# Substitutions in a minibinder against a Clostridium DUF2577 family protein

Target, a Clostridium DUF2577 family protein or one domain of it: MNKEDNPFYTLASYLAPKDTVQNVVLGKVTSVSPLLISCNGIQLDKEDLRINKDLLRNTQRKVKINGNTVNGSLNMQDGTIENLENVFNLGSTVVLLTNDNQKFYLICEVI

Starting minibinder, 88 residues: SIYNAAFNKELAASAERAIENGSEEELRYILLEVNNRARLLDKQTRKAERRVKESGSEEAKEELRYYRESYALVFDAFLRVIVKLLSQ

A model of the two together, with the target as the first chain:
């Protein structure tokens, strides 16, 4: 059976507004490996999520650093910053954005 | 418990209020919400069915029951909103 074969979903698309209102919702990390996030009575898994890569372990950014320390100057022309751990952990509250309640974008951790 | 049905129940209650006393605009808006929620629950039910086939655990069976019940509740509200709108 095809998931998209329910004719009532198609009928609803003609009757409802074509509004793409974004919803901001809170989720709770209920597992890290595998990643599971609880949101509004649903457990979201990797199939449901798009994650801000800056929150993930091993994400790298290239940096240039110029400044002073107490003992001298620091000049780094071609450095890399890497996340050693995920920003979020088990029990973290996260902000999720969704346009359609199907795909959820994990934006940030909050307290 | 593993899952909380409060969101689904409140959504269904909102749909019922719109059916009883809502404007056409309110009905069209709630239709969008129940349609999106029904599609999400349909997807989650199918994933839970696969998990029961793969593990057979009692946790997976409880998950599947939760999603089936949630889907039935929300899909019923979804159909009733459609019927109300078509009767306008």
């Amino acid at each position: 059976m095809n998931k998209e074969d329910n004719p009532f979903y198609t009928l609803a698309s003609y009757l409802a507004p074509k509004d793409t209102v974004q919803n901001v919702v809170l989720g709770k990390v209920t597992s890290v490996s595998p990643l599971l996030i609880s949101c509004n009575g649903i457990q979201l898994d990797k199939e449901d999520l798009r994650i801000n890569k800056d929150l993930l372990r091993n994400t790298q950014r290239k940096v240039k650093i110029n400044g002073n320390t107490v003992n001298g100057s620091l000049n780094m022309q071609d450095g890399t910053i890497e996340n050693l751990e995920n920003v979020f952990n088990l029990g973290s509250t996260v902000v999720l954005l969704t346009n359609d309640n199907q795909k959820f974008y994990l934006i940030c951790e909050v307290i | 418990s593993i899952y909380n049905a409060a969101f689904n129940k409140e959504l269904a209650a909102s749909a019922e209020r719109a059916i009883e006393n809502g404007s056409e605009e309110e009905l069209r808006y709630i239709l969008l919400e129940v349609n999106n929620r029904a599609r999400l629950l349909d997807k989650q039910t199918r994933k839970a069915e696969r998990r029961v086939k793969e593990s057979g655990s009692e946790e997976a069976k409880e998950e599947l029951r939760y999603y089936r019940e949630s889907y039935a509740l929300v899909f019923d509200a979804f159909l009733r909103v459609i019927v109300k709108l078509l009767s306008q």

The site on the target combined a hydrophobic helical face (F8, Y9, A12, L15), a loop and strand spanning N40 to Q43, an acidic patch (D45, E47, D48) and a polar loop around N101. The binder faced it mainly with helices 2 and 3.

Every structure here, and every gain, loss or lack of effect, was computed rather than measured. Each step was compared with the parent sequence, the best design up to that point.

## K43R + Y66Q

K43R + Y66Q, in helices 2 and 3, was predicted to be strongly deleterious. Arginine kept the salt bridge to target D48, but glutamine lost the tyrosine's packing and backbone hydrogen bond at target G41. Binder R37 and Q44 also left target I42. The shorter glutamine may have been responsible, though neither substitution was isolated.

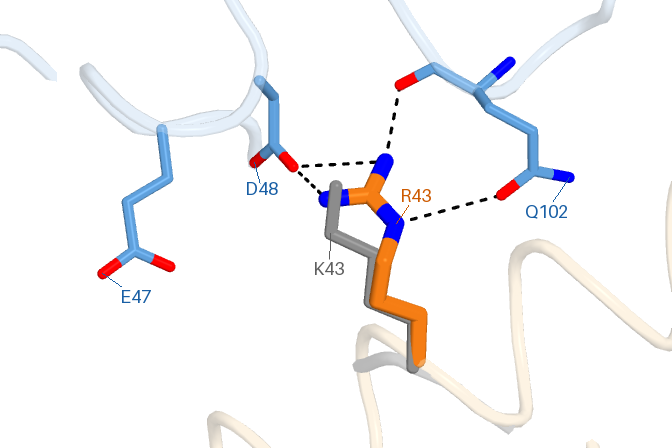
K43R with target E47, D48 and Q102, showing the old side chain in gray, the new in orange and target residues in blue. Only one of the repeated predictions is pictured each time, with dashes for its possible hydrogen bonds; only those that persist from model to model count as bonds in the text.

## R39F

The predicted effect of R39F, in helix 2, was negative. Arginine had formed a salt bridge with target E4 and rested against Y9. Phenylalanine touched target M1 to K3, Y9 and Q102, but these mostly polar surroundings probably suited a charged side chain better.

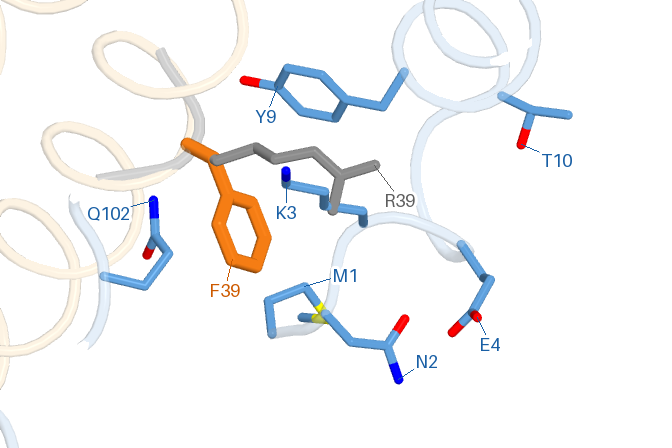
R39F with target M1 to E4, Y9 and Q102.

## Y3T + R39Y

Y3T + R39Y was computed to be highly unfavorable. Binder Y3, in a loop, had only grazed target Q43, and threonine made no lasting contact. Tyrosine at 39 traded target E4 and Y9 for K3 and Q102. A ring again seemed a poor replacement for arginine, although the two effects could not be separated.

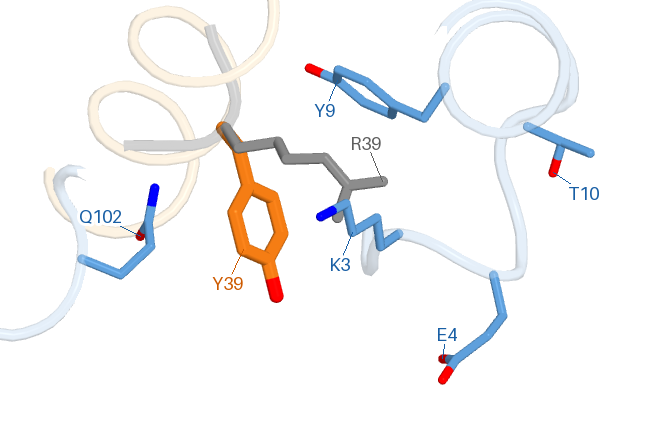
R39Y with target K3, E4, Y9 and Q102.

## R51K

R51K, in helix 2, was predicted to be neutral. The salt bridge to target D45 dwindled to a faint contact, suggesting that it had contributed little. The starting design remained the parent sequence.

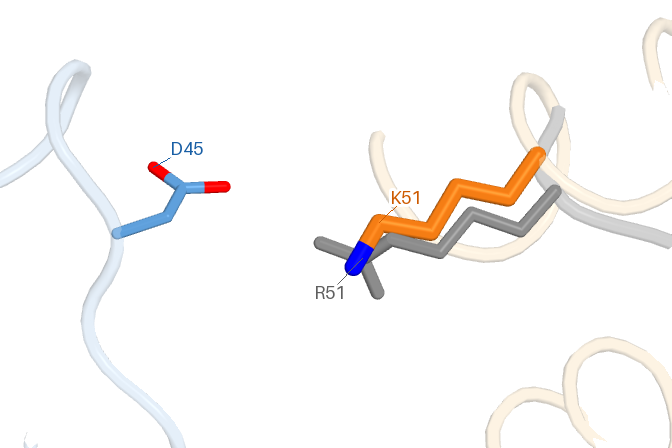
R51K with target D45.

## N36Q + F78L

N36Q + F78L was predicted to be beneficial, and became the parent sequence. In helix 2, the longer glutamine reached target D100 and hydrogen-bonded to N101, keeping the backbone bond to Q102. In helix 3, phenylalanine had covered target F8, Y9 and A12, whereas leucine touched only Y9.

Binder N35 gained hydrogen bonds to target S13 and the Y9 backbone, and binder L32 met target A16. The helices may have seated more closely, but neither substitution could be credited alone.

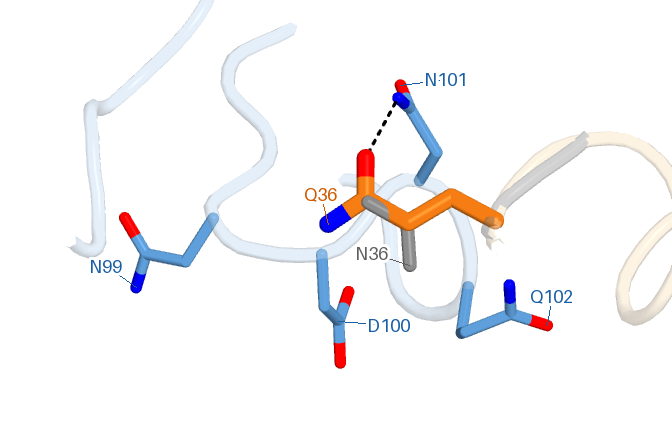
N36Q with target N99, D100, N101 and Q102.

## F7Y

F7Y, in helix 1, was predicted to be tolerated. Either ring lay against target N40, and the added hydroxyl found no partner on the target.

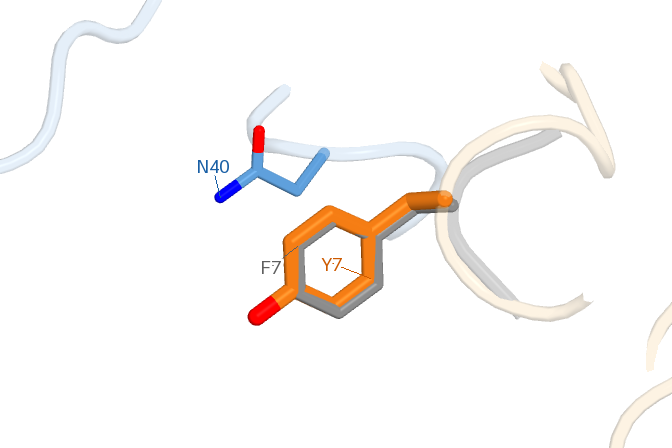
F7Y with target N40.

## L78I

For L78I, the predicted effect was negligible. Isoleucine left target Y9 and only brushed F8 and A12, while binder I82 shifted from target F8 to A12 and L15. Hydrophobic contact seemed simply to be redistributed.

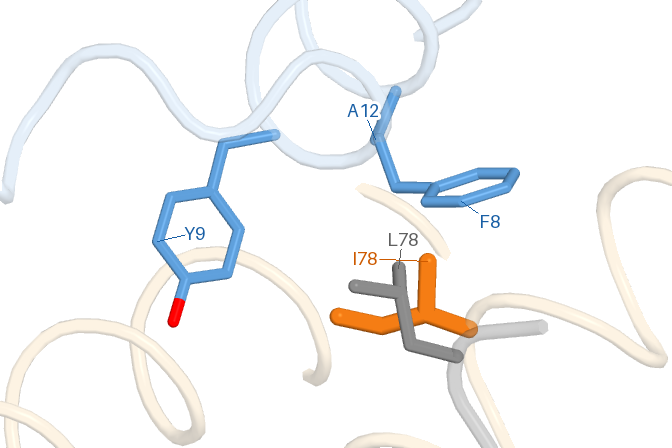
L78I with target F8, Y9 and A12.

## F7T + L31F

F7T + L31F was predicted to destabilize the complex severely. Threonine added hydrogen bonds to the backbone of target N40 and G41. In helix 2, phenylalanine met target A12, L15 and A16, just as leucine had, but binder N35 lost its hold on target Y9's backbone and A12. Crowding by the ring was one possible cause, and losing the ring at 7 another.

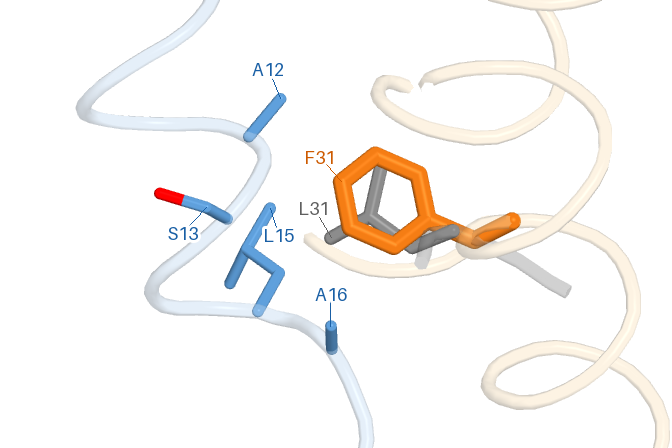
L31F with target A12, S13, L15 and A16.

## K47P

K47P, in helix 2, was predicted to be very damaging. Lysine had formed salt bridges with target D45, E47 and D48. Proline lost them all, and binder Q44 lost its hydrogen bond to target D48. Besides removing the charge, proline probably disturbed the helix, since it has no backbone amide hydrogen.

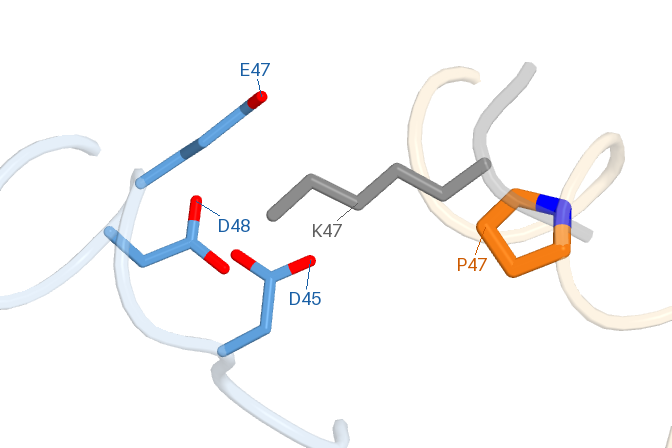
K47P with target D45, E47 and D48.

## N35V + Y67L

N35V + Y67L, in helices 2 and 3, was computed to be neutral. Valine stayed against target Y9 and A12 but gave up asparagine's hydrogen bonds. Leucine lost the tyrosine's bond to the target Q43 backbone and only skimmed I42. Those bonds appeared dispensable in this pairing, perhaps offset by new hydrophobic contact elsewhere.

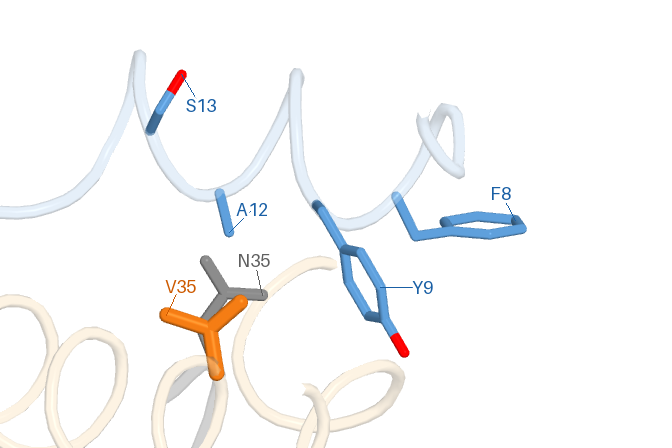
N35V with target F8, Y9, A12 and S13.

## Y66L + I82Y

The predicted effect of Y66L + I82Y, both in helix 3, was negative. Leucine lost the hydrogen bond to the target G41 backbone. Tyrosine at 82 spread from target F8 and L11 onto A12 and L15, while binder N35 lost target A12 and S13. Either the missing bond or the added bulk could have been responsible.

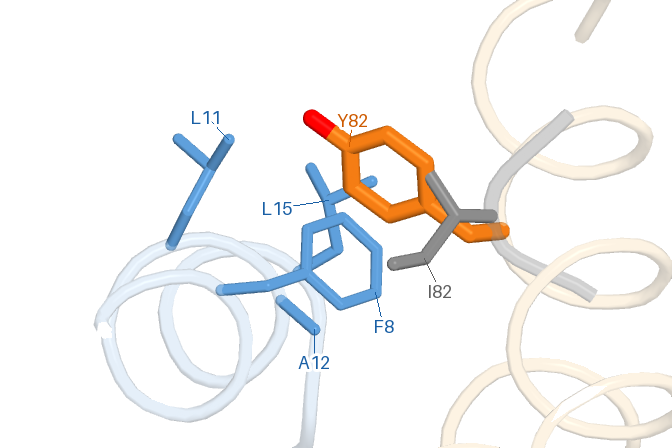
I82Y with target F8, L11, A12 and L15.

## E16D + R46K

E16D + R46K was predicted to be neutral. Neither acid at position 16, in helix 1, engaged the target. R46, in helix 2, had only brushed the target's N-terminus, so lysine had little contact to lose, and both charges were preserved.

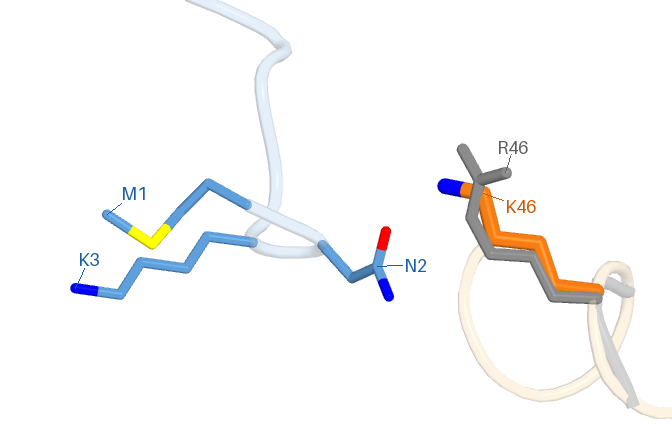
R46K with target M1, N2 and K3.

## D42W

D42W, in helix 2, was predicted to be tolerated. Aspartate had hydrogen-bonded to target Y9, whereas tryptophan hardly reached it. Binder Y71 gained contact with that ring, possibly compensating.

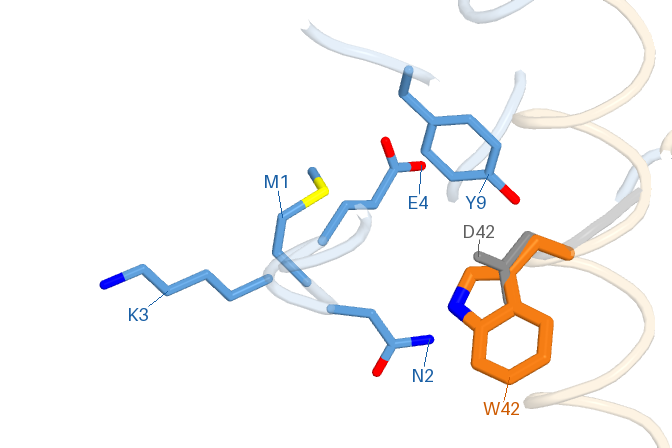
D42W with target M1 to E4 and Y9.

## R39H + L40Y

R39H + L40Y, in helix 2, was computed to be strongly unfavorable. Histidine kept target Y9 and hydrogen-bonded to Q102. Leucine had lain against target I42 and F104; tyrosine left F104 and bonded to the Q43 backbone. Binder F7 lost target N40, and binder Q36 lost target D100. The two rings may have shifted the binder, outweighing their new bonds.

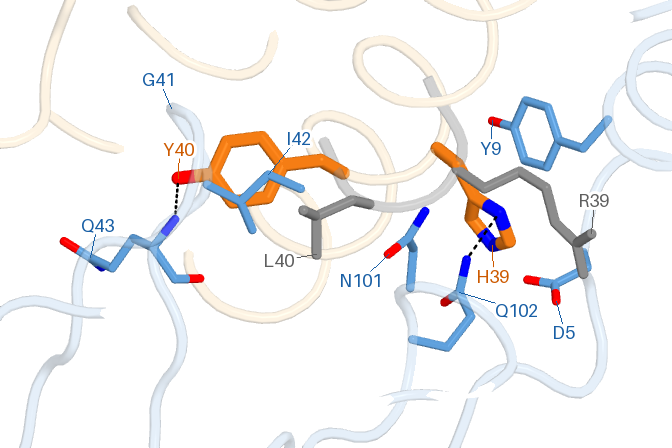
R39H + L40Y with target Y9, I42, Q43 and Q102.

## L40G

L40G was predicted to be advantageous, and was carried into the parent sequence. Glycine gave up the contacts with target I42 and F104, but its neighbors rearranged. Binder R37 hydrogen-bonded to target N101, binder K43 leaned on target Q102, and binder Q36 exchanged its bonds to target N101 and Q102 for one to the N99 backbone. Although glycine usually weakens a helix, removing the side chain may have let this loop come closer.

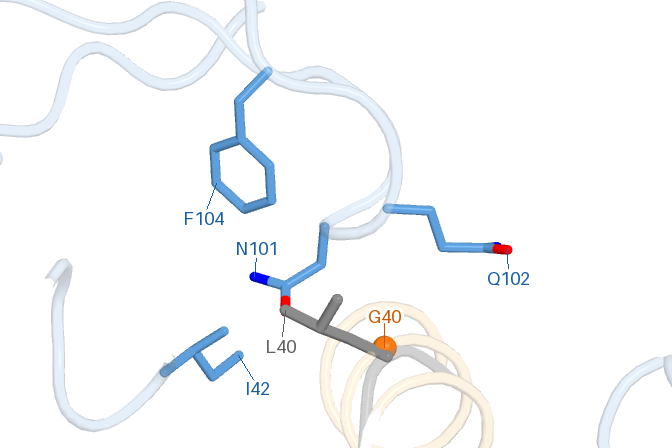
L40G with target I42, N101, Q102 and F104.

## R28K + L41G

R28K + L41G, in helix 2, was predicted to be severely deleterious. Arginine had bonded to the target L15 backbone and rested against P17, while leucine had covered target I42. The new complex could not be modelled reliably, so no contacts explained the result. A second consecutive glycine might have weakened the helix.

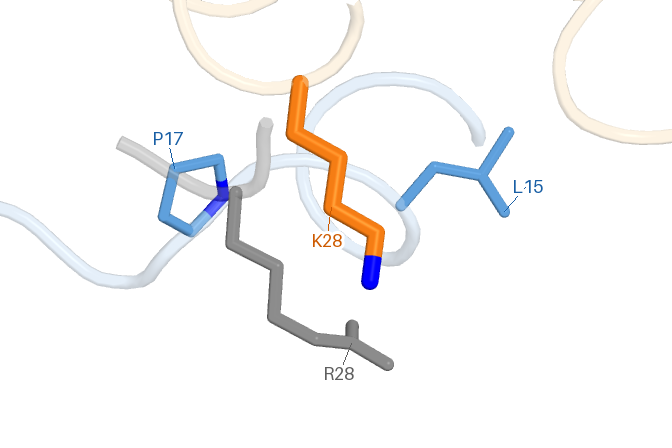
R28K with target L15 and P17.

## F7Y + D42Q

For F7Y + D42Q, the predicted effect was neutral. Tyrosine stayed against target N40, and glutamine preserved aspartate's hydrogen bond and contact with target Y9. As with tryptophan, a negative charge at 42 seemed unnecessary.

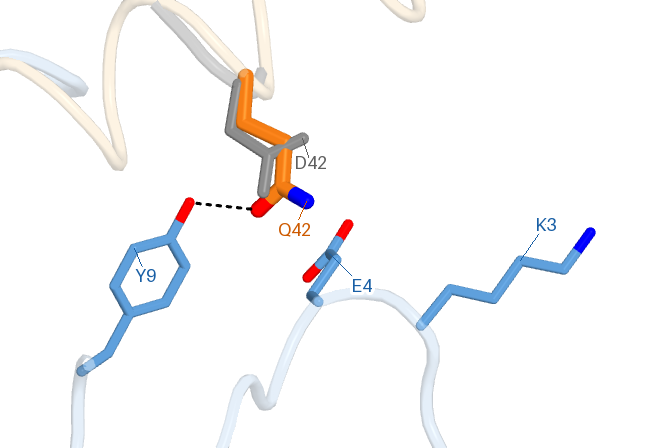
D42Q with target K3, E4 and Y9.

## Y67Q

Y67Q was computed to be highly unfavorable. Tyrosine had covered target I42 and bonded to the Q43 backbone; glutamine only grazed Q43. Binder Q36 also lost target N99 and D100. Leucine had been tolerated here without that bond, albeit alongside N35V in an earlier parent sequence, so hydrophobic character probably mattered more than the hydroxyl.

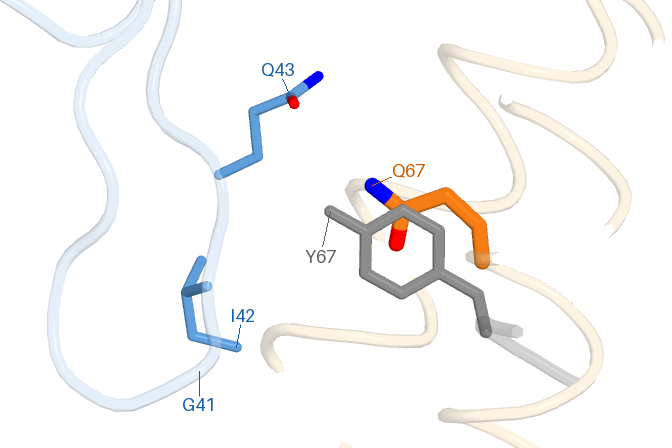
Y67Q with target G41, I42 and Q43.

## The resulting design

The best design carried N36Q + L40G + F78L. It was predicted to be far more favorable than the start, with a confidently modelled interface.

Its sequence: SIYNAAFNKELAASAERAIENGSEEELRYILLEVNQRARGLDKQTRKAERRVKESGSEEAKEELRYYRESYALVFDALLRVIVKLLSQ

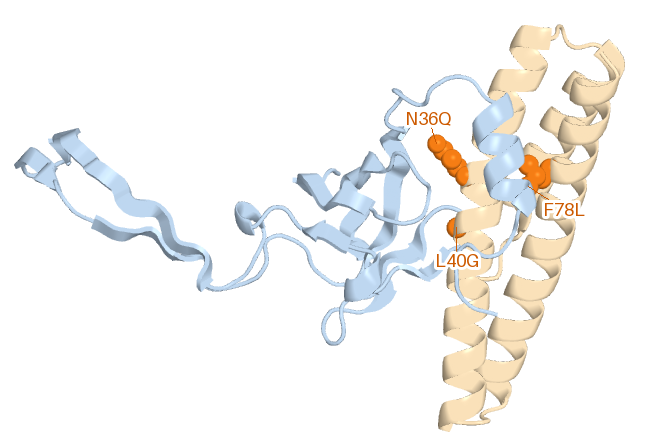
The final complex, with the target in pale blue, the binder in pale orange and the changed side chains as orange spheres.

## What this target wants from a binder

The predictions favored aliphatic side chains against the target's helical face, at binder positions 31, 78, 79, 82 and 86, with F75 beside them. Around target G41 to Q43, they favored binder L41, Y66 and a hydrophobic residue at 67. Binder K47 met the target's acidic patch, supported by K43 and Q44, and arginine was preferred at 39, near target E4 and Y9. At the target's N101 loop, the best arrangement combined binder Q36 and R37 with glycine at 40. Binder positions 42, 46 and 51 accepted the changes tried.

The clearest things to avoid were proline at 47, phenylalanine at 39 and glutamine at 67. Other rings at 39, rings at 31, 40 or 82, replacing Y66 and glycine at 41 were also disfavored, though only in paired substitutions. Extra contacts alone did not reliably signal a better predicted complex.